Substitutions in a Minibinder Against a DUF2513 Protein

The target is a DUF2513 domain-containing protein from Methanomicrobiaceae.

Target sequence: MKRDMELVRQILLQIESSTGDDFANIQIENYSPEEIAYHVYLLKDAGLIEAEISYSMDSVKPEDYVIFRMTWAGHDFLDASRDEGLWKKAMGIIGEQVKSAPFDVIKTILVKMIELQLCQAIM

Starting binder, the first reference: GEKKELYRKYFREKIKNAKKEKKEEIEEIRKAAAKYPDDEKIQKRAKFLVFKVRRDFLRRQIELRKIYLELMAQ

The predicted pose of the binder on its target:
């Protein structure tokens, strides 16, 4: 299963918008529960969220989860990715490399694009 | 073999039953909270209790899987 950066962004947005302790049942249109569970695992593994993961009985596939909170690093990534226009531009520029790049590298690119936008507005 | 298939069936049934109990418990909590829709303290407590039920089931599932994998490795 390939890493999908839009799904990562959507999961973090849903965690941020949650008003209670109901993080365990994320539903996002056009994504299967298996895809969501895998990306929750990736977010936990990358240190962007705190969660517990369960796996299918006969494999190593993430199957279910309970999310406790987003970490500081998770908030920083989400804030850098919040502007949909810059996000889509960055994803288009990075292309296939986005699927293999560390989250902190992707965040750095987004922050630099924001800085360039500010410089253009001043100039 | 046949022994491993019996283990697989047993643990699948245990997880299925635990999942059913989780769903029933969550439904009871939500039904009780629905009686007091404007009480913010009751609504907040209900959300926490639902979270606890989900967490307890997940931890039970993890524990059952661990035991199952140990048995299958023999």
């Amino acid at each position: 299963m390939k890493r999908d950066m839009e799904l990562v962004r959507q999961i973090l947005l849903q965690i941020e918008s949650s008003t209670g302790d109901d993080f365990a049942n994320i539903q996002i249109e056009n994504y299967s529960p298996e895809e969501i569970a895998y990306h929750v695992y990736l977010l936990k593994d990358a240190g962007l969220i705190e969660a517990e993961i369960s796996y299918s009985m006969d494999s190593v596939k993430p199957e279910d989860y309970v999310i406790f909170r987003m970490t500081w690093a998770g908030h920083d990534f989400l804030d850098a990715s919040r502007d949909e226009g810059l996000w889509k531009k960055a994803m288009g520029i990075i292309g296939e490399q986005v699927k293999s790049a560390p989250f902190d590298v992707i965040k750095t690119i987004l922050v630099k694009m924001i800085e360039l936008q500010l410089c253009q507005a001043i100039m | 073999g046949e022994k491993k298939e019996l283990y697989r069936k047993y643990f699948r049934e245990k997880i299925k039953n635990a999942k059913k109990e989780k769903k029933e418990e969550i439904e009871e909590i939500r039904k009780a909270a629905a009686k007091y829709p404007d009480d913010e303290k009751i609504q907040k407590r209900a959300k926490f209790l639902v979270f606890k039920v989900r967490r307890d089931f997940l931890r039970r599932q993890i524990e059952l899987r661990k035991i199952y994998l140990e048995l299958m490795a023999q």

All structures and binding effects here are computed predictions, and experiments might show something different.

Mutant 1. Applied to the reference, F48M and F57L together are predicted to be about neutral for binding. Both positions lie on binder helix 2, at the margin of the interface. Methionine at 48 only grazes target D21, as phenylalanine does, and leucine at 57 gives up a faint contact with target D64. Binder R54 gains a hydrogen bond to the backbone of target A24, while binder Q61 loses its bond to target S54. Neither substitution is kept.

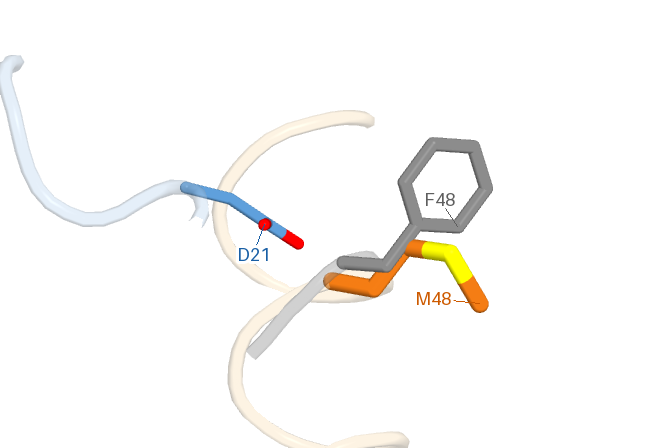
F48M beside target D21, with the old side chain in gray, the new one in orange and the target residue in blue. These views use one predicted model apiece and draw its polar contacts as dashes; only those that persist from model to model count as bonds in the text.

Mutant 2. The K47N and R59H mutant looks, in the prediction, like neither a better nor a worse binder than the reference. On helix 2, position 47 trades a hydrogen bond to target T19 for packing against target D21. Histidine at 59 meets target E52 through packing and a hydrogen bond in place of a salt bridge. Binder R55 takes over that bridge and leans on target F68, which may explain why removing R59 costs so little. The reference is unchanged.

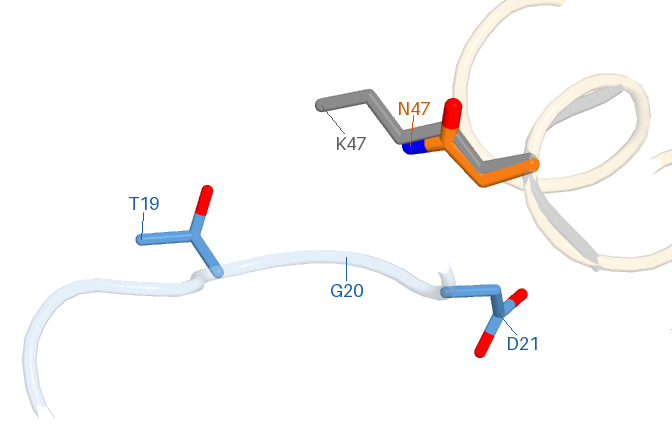
K47N with target T19, G20 and D21.

Mutant 3. With R30L on helix 1 and K47R and L69F on helix 2, predicted binding trails that of the reference. Beforehand, R30 has no lasting contact with the target, K47 hydrogen-bonds to target T19, and L69 just brushes target M57. The mutant cannot be placed reliably on the target, so the contacts do not reveal which substitution does the harm. All are discarded.

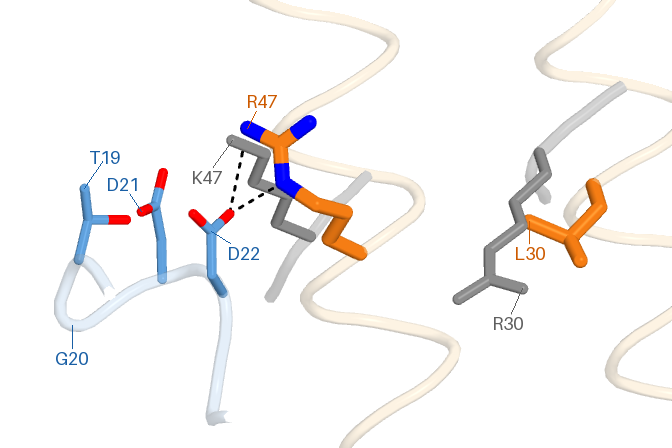
K47R and R30L near target T19, G20, D21 and D22.

Mutant 4. When it comes to R12L, L58R and Y68A, modelled binding gets far worse. In the reference, R12 on helix 1 and Y68 on helix 2 both rest against target M57, and they hold target D58 by a salt bridge and a hydrogen bond, respectively. L58, on helix 2, lies across the target strands at E52, S54, D64, Y65 and V66. The mutant has no dependable bound structure. Loosening the grip on the target loop and putting a charge into a closely packed site could each be responsible. The reference stands.

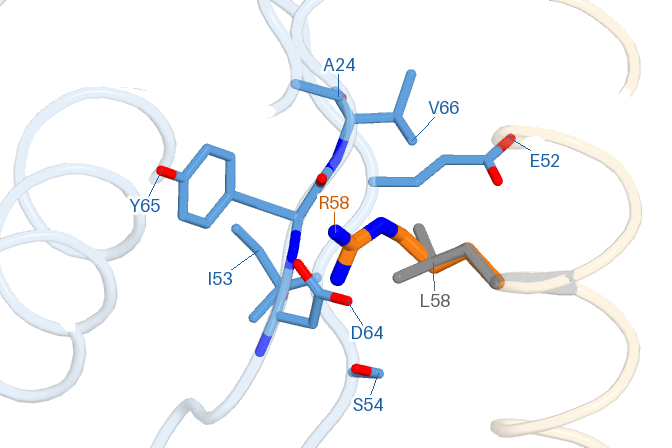
L58R, overlaid on the reference pose, among target E52, S54, D64, Y65 and V66.

Mutant 5. With R8K and I62R, computed binding comes out weaker than for the reference. R8, on helix 1, forms a salt bridge with target D58, whereas the shorter lysine hardly reaches target M57 and D58. On helix 2, arginine at 62 keeps the packing against target S54 and adds a salt bridge to target E52, but binder L58 loses touch with target D64. The new charge pair apparently does not repay these losses, and the mutant is set aside.

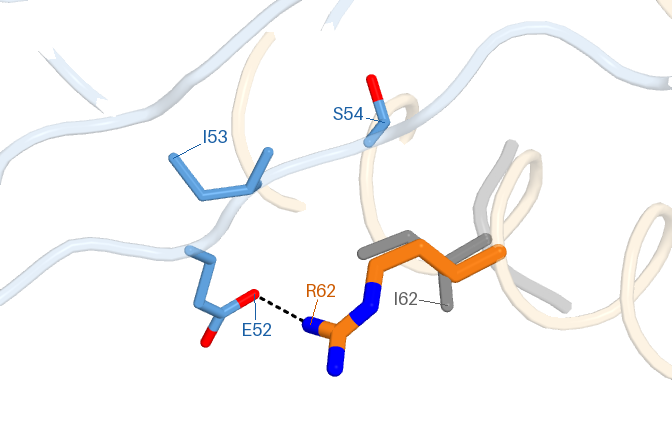
I62R beside target E52, I53 and S54.

Mutant 6. Applied to the reference, F51K and L58S are predicted to disfavor binding strongly. These helix 2 positions normally cover the target strands, with F51 on target V66 and F68, and L58 on the adjoining patch around target S54 and V66. No credible complex emerges for the mutant. A charged lysine and a small polar serine are probably poor replacements for side chains that shield this surface from water. Neither is retained.

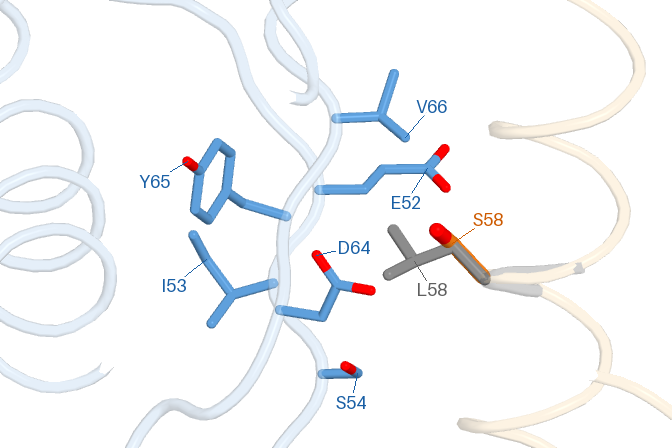
L58S, overlaid on the reference pose, with target E52, S54, D64, Y65 and V66.

Mutant 7. The F11H and R54G mutant is modelled as a far worse binder than the reference. The original contacts are too light to explain this: F11, on helix 1, skims target M57, and R54, on helix 2, skims target D22, A24, N25 and V66. The mutant's placement is uncertain. Flexible glycine may destabilize helix 2, or histidine may support the binder's fold less well than phenylalanine. Both substitutions are dropped.

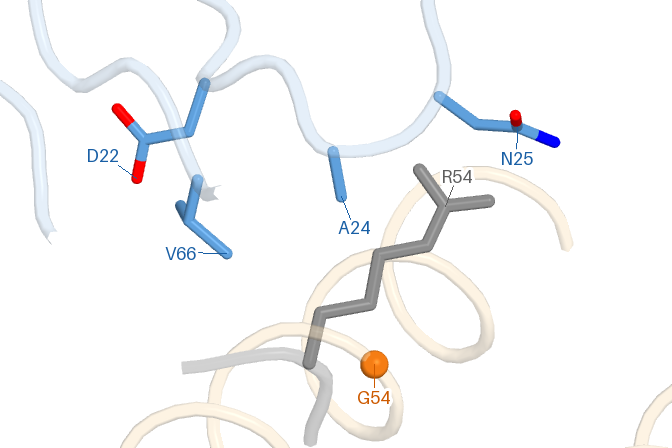
R54G near target D22, A24, N25 and V66.

Mutant 8. For the F11W, I15N and R59N mutant, expected binding falls short of the reference's. F11 and I15, on helix 1, sit at the fringe of target M57, while R59 pairs with target E52. Asparagine is less hydrophobic than isoleucine and lacks the reach and charge of arginine, and tryptophan adds bulk. Any of these could matter, but there is no trustworthy bound structure to distinguish them. The starting design remains the reference.

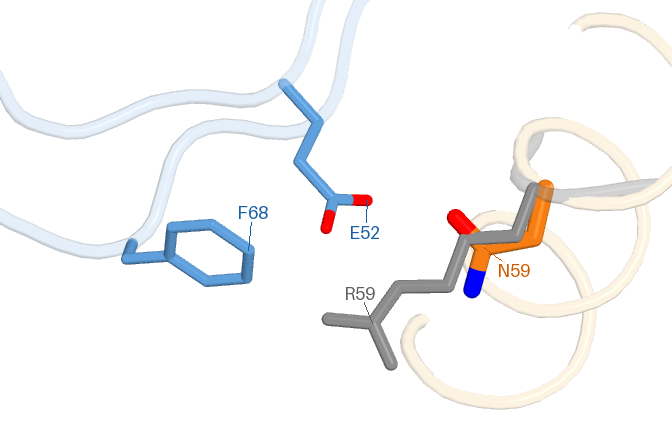
R59N with target E52 and F68.

Mutant 9. In the case of K19R, R59H and Q61K, predicted binding gets better. On helix 2, Q61 packs against and hydrogen-bonds to target S54, whereas lysine forms salt bridges with target E63 and D64 and lies against the latter. As in mutant 2, H59 hydrogen-bonds to target E52 while binder R55 engages target E52 and F68. On helix 1, F11 settles against target M57, and position 19 has no persistent target contact before or after. A positive charge facing the acidic target residues is a plausible source of the gain, although Q61K is not tested alone. This mutant becomes the reference.

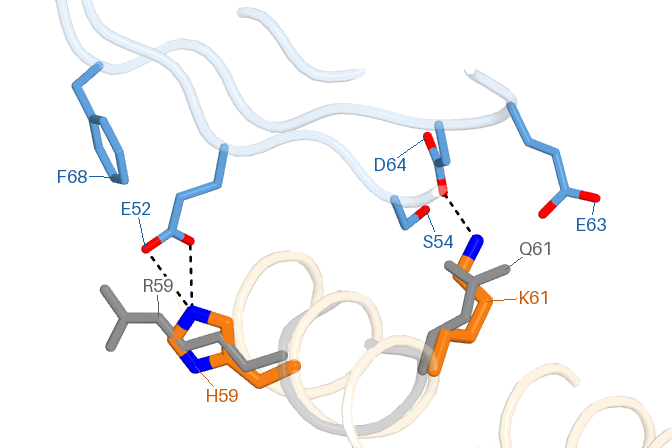
Q61K and R59H with target E52, S54, E63, D64 and F68.

Mutant 10. With K47N, R54N and R55L, all on helix 2, modelled binding comes out stronger than for the reference. Leucine at 55 gives up the salt bridge to target E52 but covers target V66 as well as F68, a hydrophobic patch that should suit it. N47 rests on target G20 instead of bonding to T19, and N54 preserves the packing against target A24. Elsewhere, binder R19 gains a salt bridge to target D64, and binder R8 replaces F11 against target M57. Binder K61 exchanges packing on target D64 for a hydrogen bond to target S54. The gain belongs to the combination, which is carried forward as the new reference.

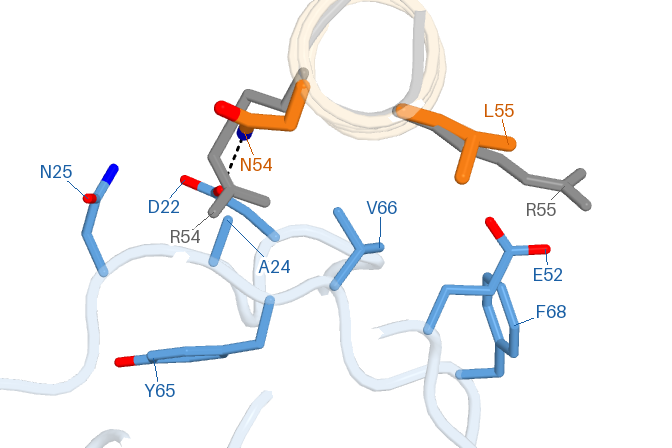
R54N and R55L with target A24, E52, V66 and F68 and their neighbors.

Mutant 11. Applied to the reference, R30K and V50M are predicted to favor binding. Neither original residue is in regular contact with the target. Now K30, on helix 1, lies against target D21 and forms a salt bridge with it, while the longer methionine reaches from helix 2 to target G20 and D21. Binder I26 also closes onto target D21. The benefit probably comes from extending the interface around this loop from both helices. The mutant becomes the reference.

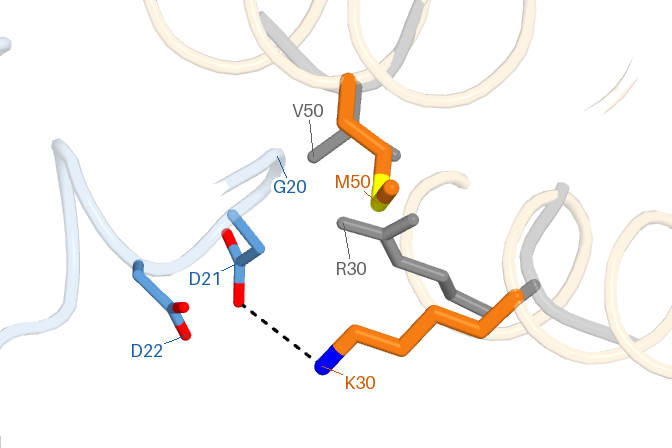
R30K and V50M beside target G20, D21 and D22.

Mutant 12. The F57W, L58Y and Y68F mutant looks like a much worse binder than the reference in the model. W57 remains marginal to target D64. Tyrosine at 58 hydrogen-bonds to target E52 and touches I53 but loses target D64 and Y65, while binder L55 and I62 lose their packing on target V66 and S54, respectively. This suggests that the ring is too large for the site. Phenylalanine at binder position 68 still lies on target M57 and D58 but lacks the hydroxyl that bonds to D58. None of these substitutions is kept.

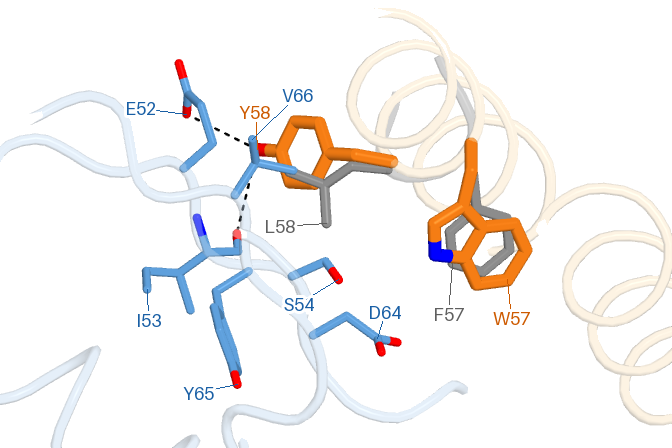
L58Y and F57W with target E52, I53, S54, D64, Y65 and V66.

Mutant 13. For the I26S, K30E and L55M mutant, computed binding lags behind that of the reference. Positions 26 and 30 both let go of target D21, presumably because serine is too small and glutamate repels the aspartate. Binder M50 also leaves target G20, and binder N54 loses a hydrogen bond to target D21. New packing of binder F51 on target D22 and binder F57 on target D64 does not appear to compensate. M55 covers target V66 and F68 as leucine does, so the loop is the likelier site of the damage. The reference is retained.

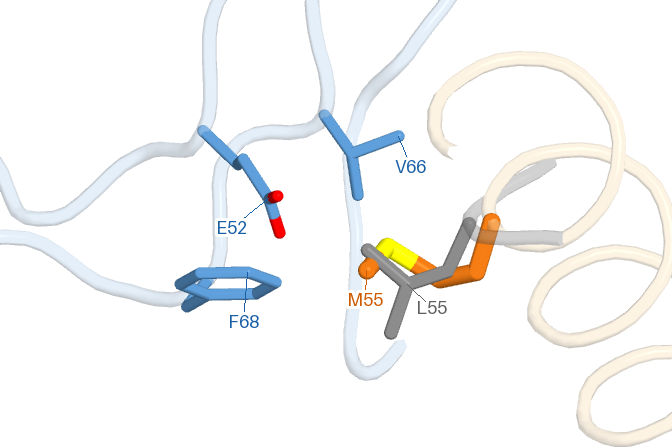
L55M with target E52, V66 and F68.

Mutant 14. When it comes to F57Y and L58Y, binding is expected to get far worse. Y57 turns a faint contact with target D64 into packing and a hydrogen bond. Y58, however, again favors target E52 and I53, this time leaving target D64, Y65 and V66. Binder L55 loses target V66, and binder H59 loses its hydrogen bond to target E52. The parallel with mutant 12 points to L58Y, although both mutants also alter position 57. The pair is rejected.

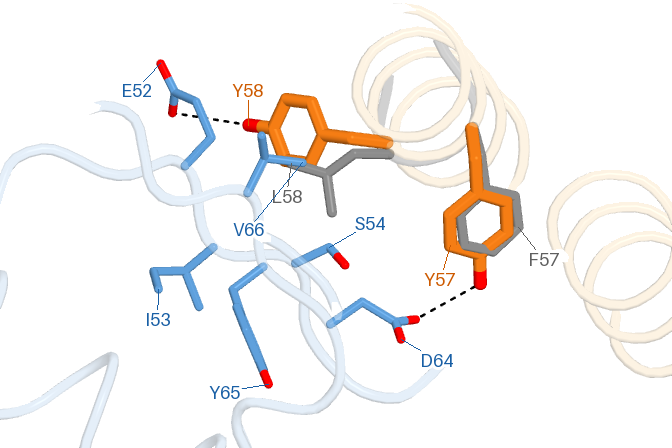
L58Y and F57Y with target E52, I53, S54, D64, Y65 and V66.

Mutant 15. With K30R, H59R and K61Y, predicted binding comes out much weaker than for the reference. R30 keeps the salt bridge to target D21 but not the packing, and R59 replaces a hydrogen bond to target E52 with packing and a salt bridge. Y61 still touches target S54 and bonds to the backbone of target Y55, but it offers only a hydrogen bond to target E63 where lysine pairs with E63 and D64. That lost charge may be the main cost, though it is not isolated. Added contacts from binder F11, I62 and R65 do not rescue the mutant, and it is discarded.

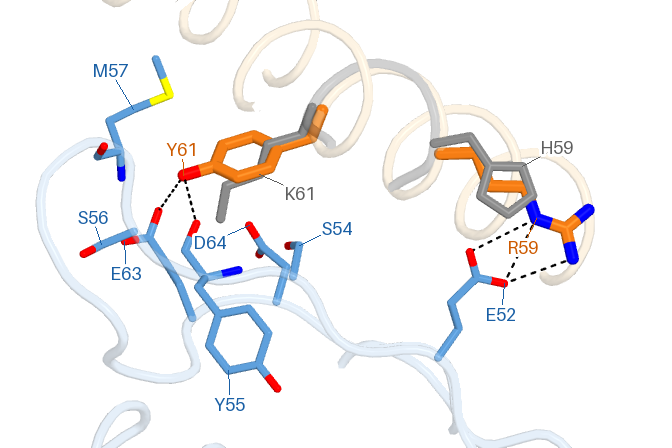
K61Y and H59R with target E52, S54, Y55, E63 and D64 and their neighbors.

Mutant 16. Applied to the reference, K3E, K23E and K44E are roughly neutral for modelled binding. Positions 3 and 23 on helix 1 and position 44 on helix 2 make no sustained target contact as either lysine or glutamate. Charge reversal thus seems tolerable at these sites outside the interface. The reference stays as it is.

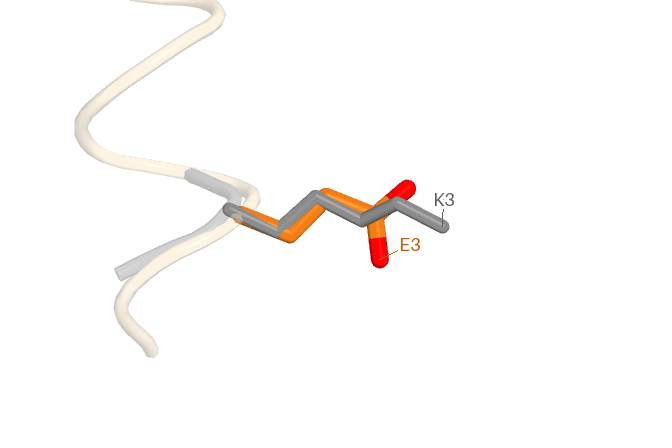
K3E, with no target residue near enough to be drawn.

The best design overall is mutant 11, which carries K19R, R30K, K47N, V50M, R54N, R55L, R59H and Q61K. It is predicted to bind far better than the starting design, and its interface is modelled with confidence.

Final sequence: GEKKELYRKYFREKIKNARKEKKEEIEEIKKAAAKYPDDEKIQKRANFLMFKVNLDFLHRKIELRKIYLELMAQ

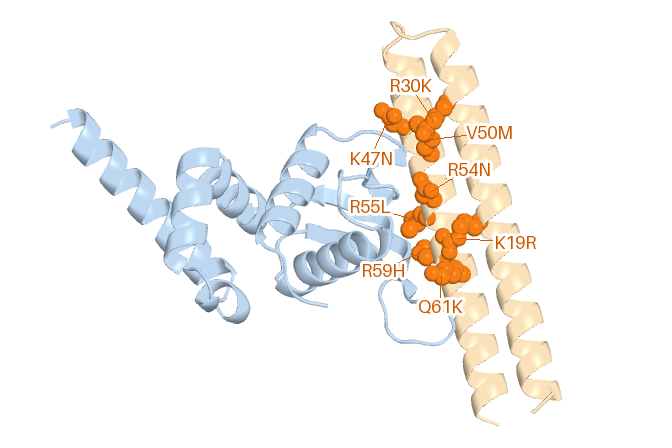
The whole final complex, with the target in pale blue, the binder in pale orange and the side chains that differ from the start as orange spheres.

The predictions favor a binder that lays hydrophobic side chains across the target strands: F51 and L55 on target V66 and F68, L58 between target S54 and V66, and I62 on target S54. Leucine appears to fit position 58 especially well, since every mutant with arginine, serine or tyrosine there fares far worse, though always in company with other substitutions. Around this center, the favored design matches acidic groups with positive charges or hydrogen-bond donors, placing R19 and K61 at target E63 and D64, and H59 at target E52.

The predictions also favor holding the target loops on either side. Binder R8, R12, I15, R65 and Y68 surround the loop bearing target M57 and D58, with packing for the methionine and arginine or tyrosine partners for the aspartate. Binder I26, K30, N47, M50 and N54 enclose the loop at target G20 and D21 with nonpolar packing, a lysine charge and hydrogen bonds. The changes to avoid, as far as combined substitutions can show, are polar or oversized residues in the hydrophobic center, glycine at binder position 54, shorter side chains facing target D58, and loss of the lysines at binder positions 30 and 61.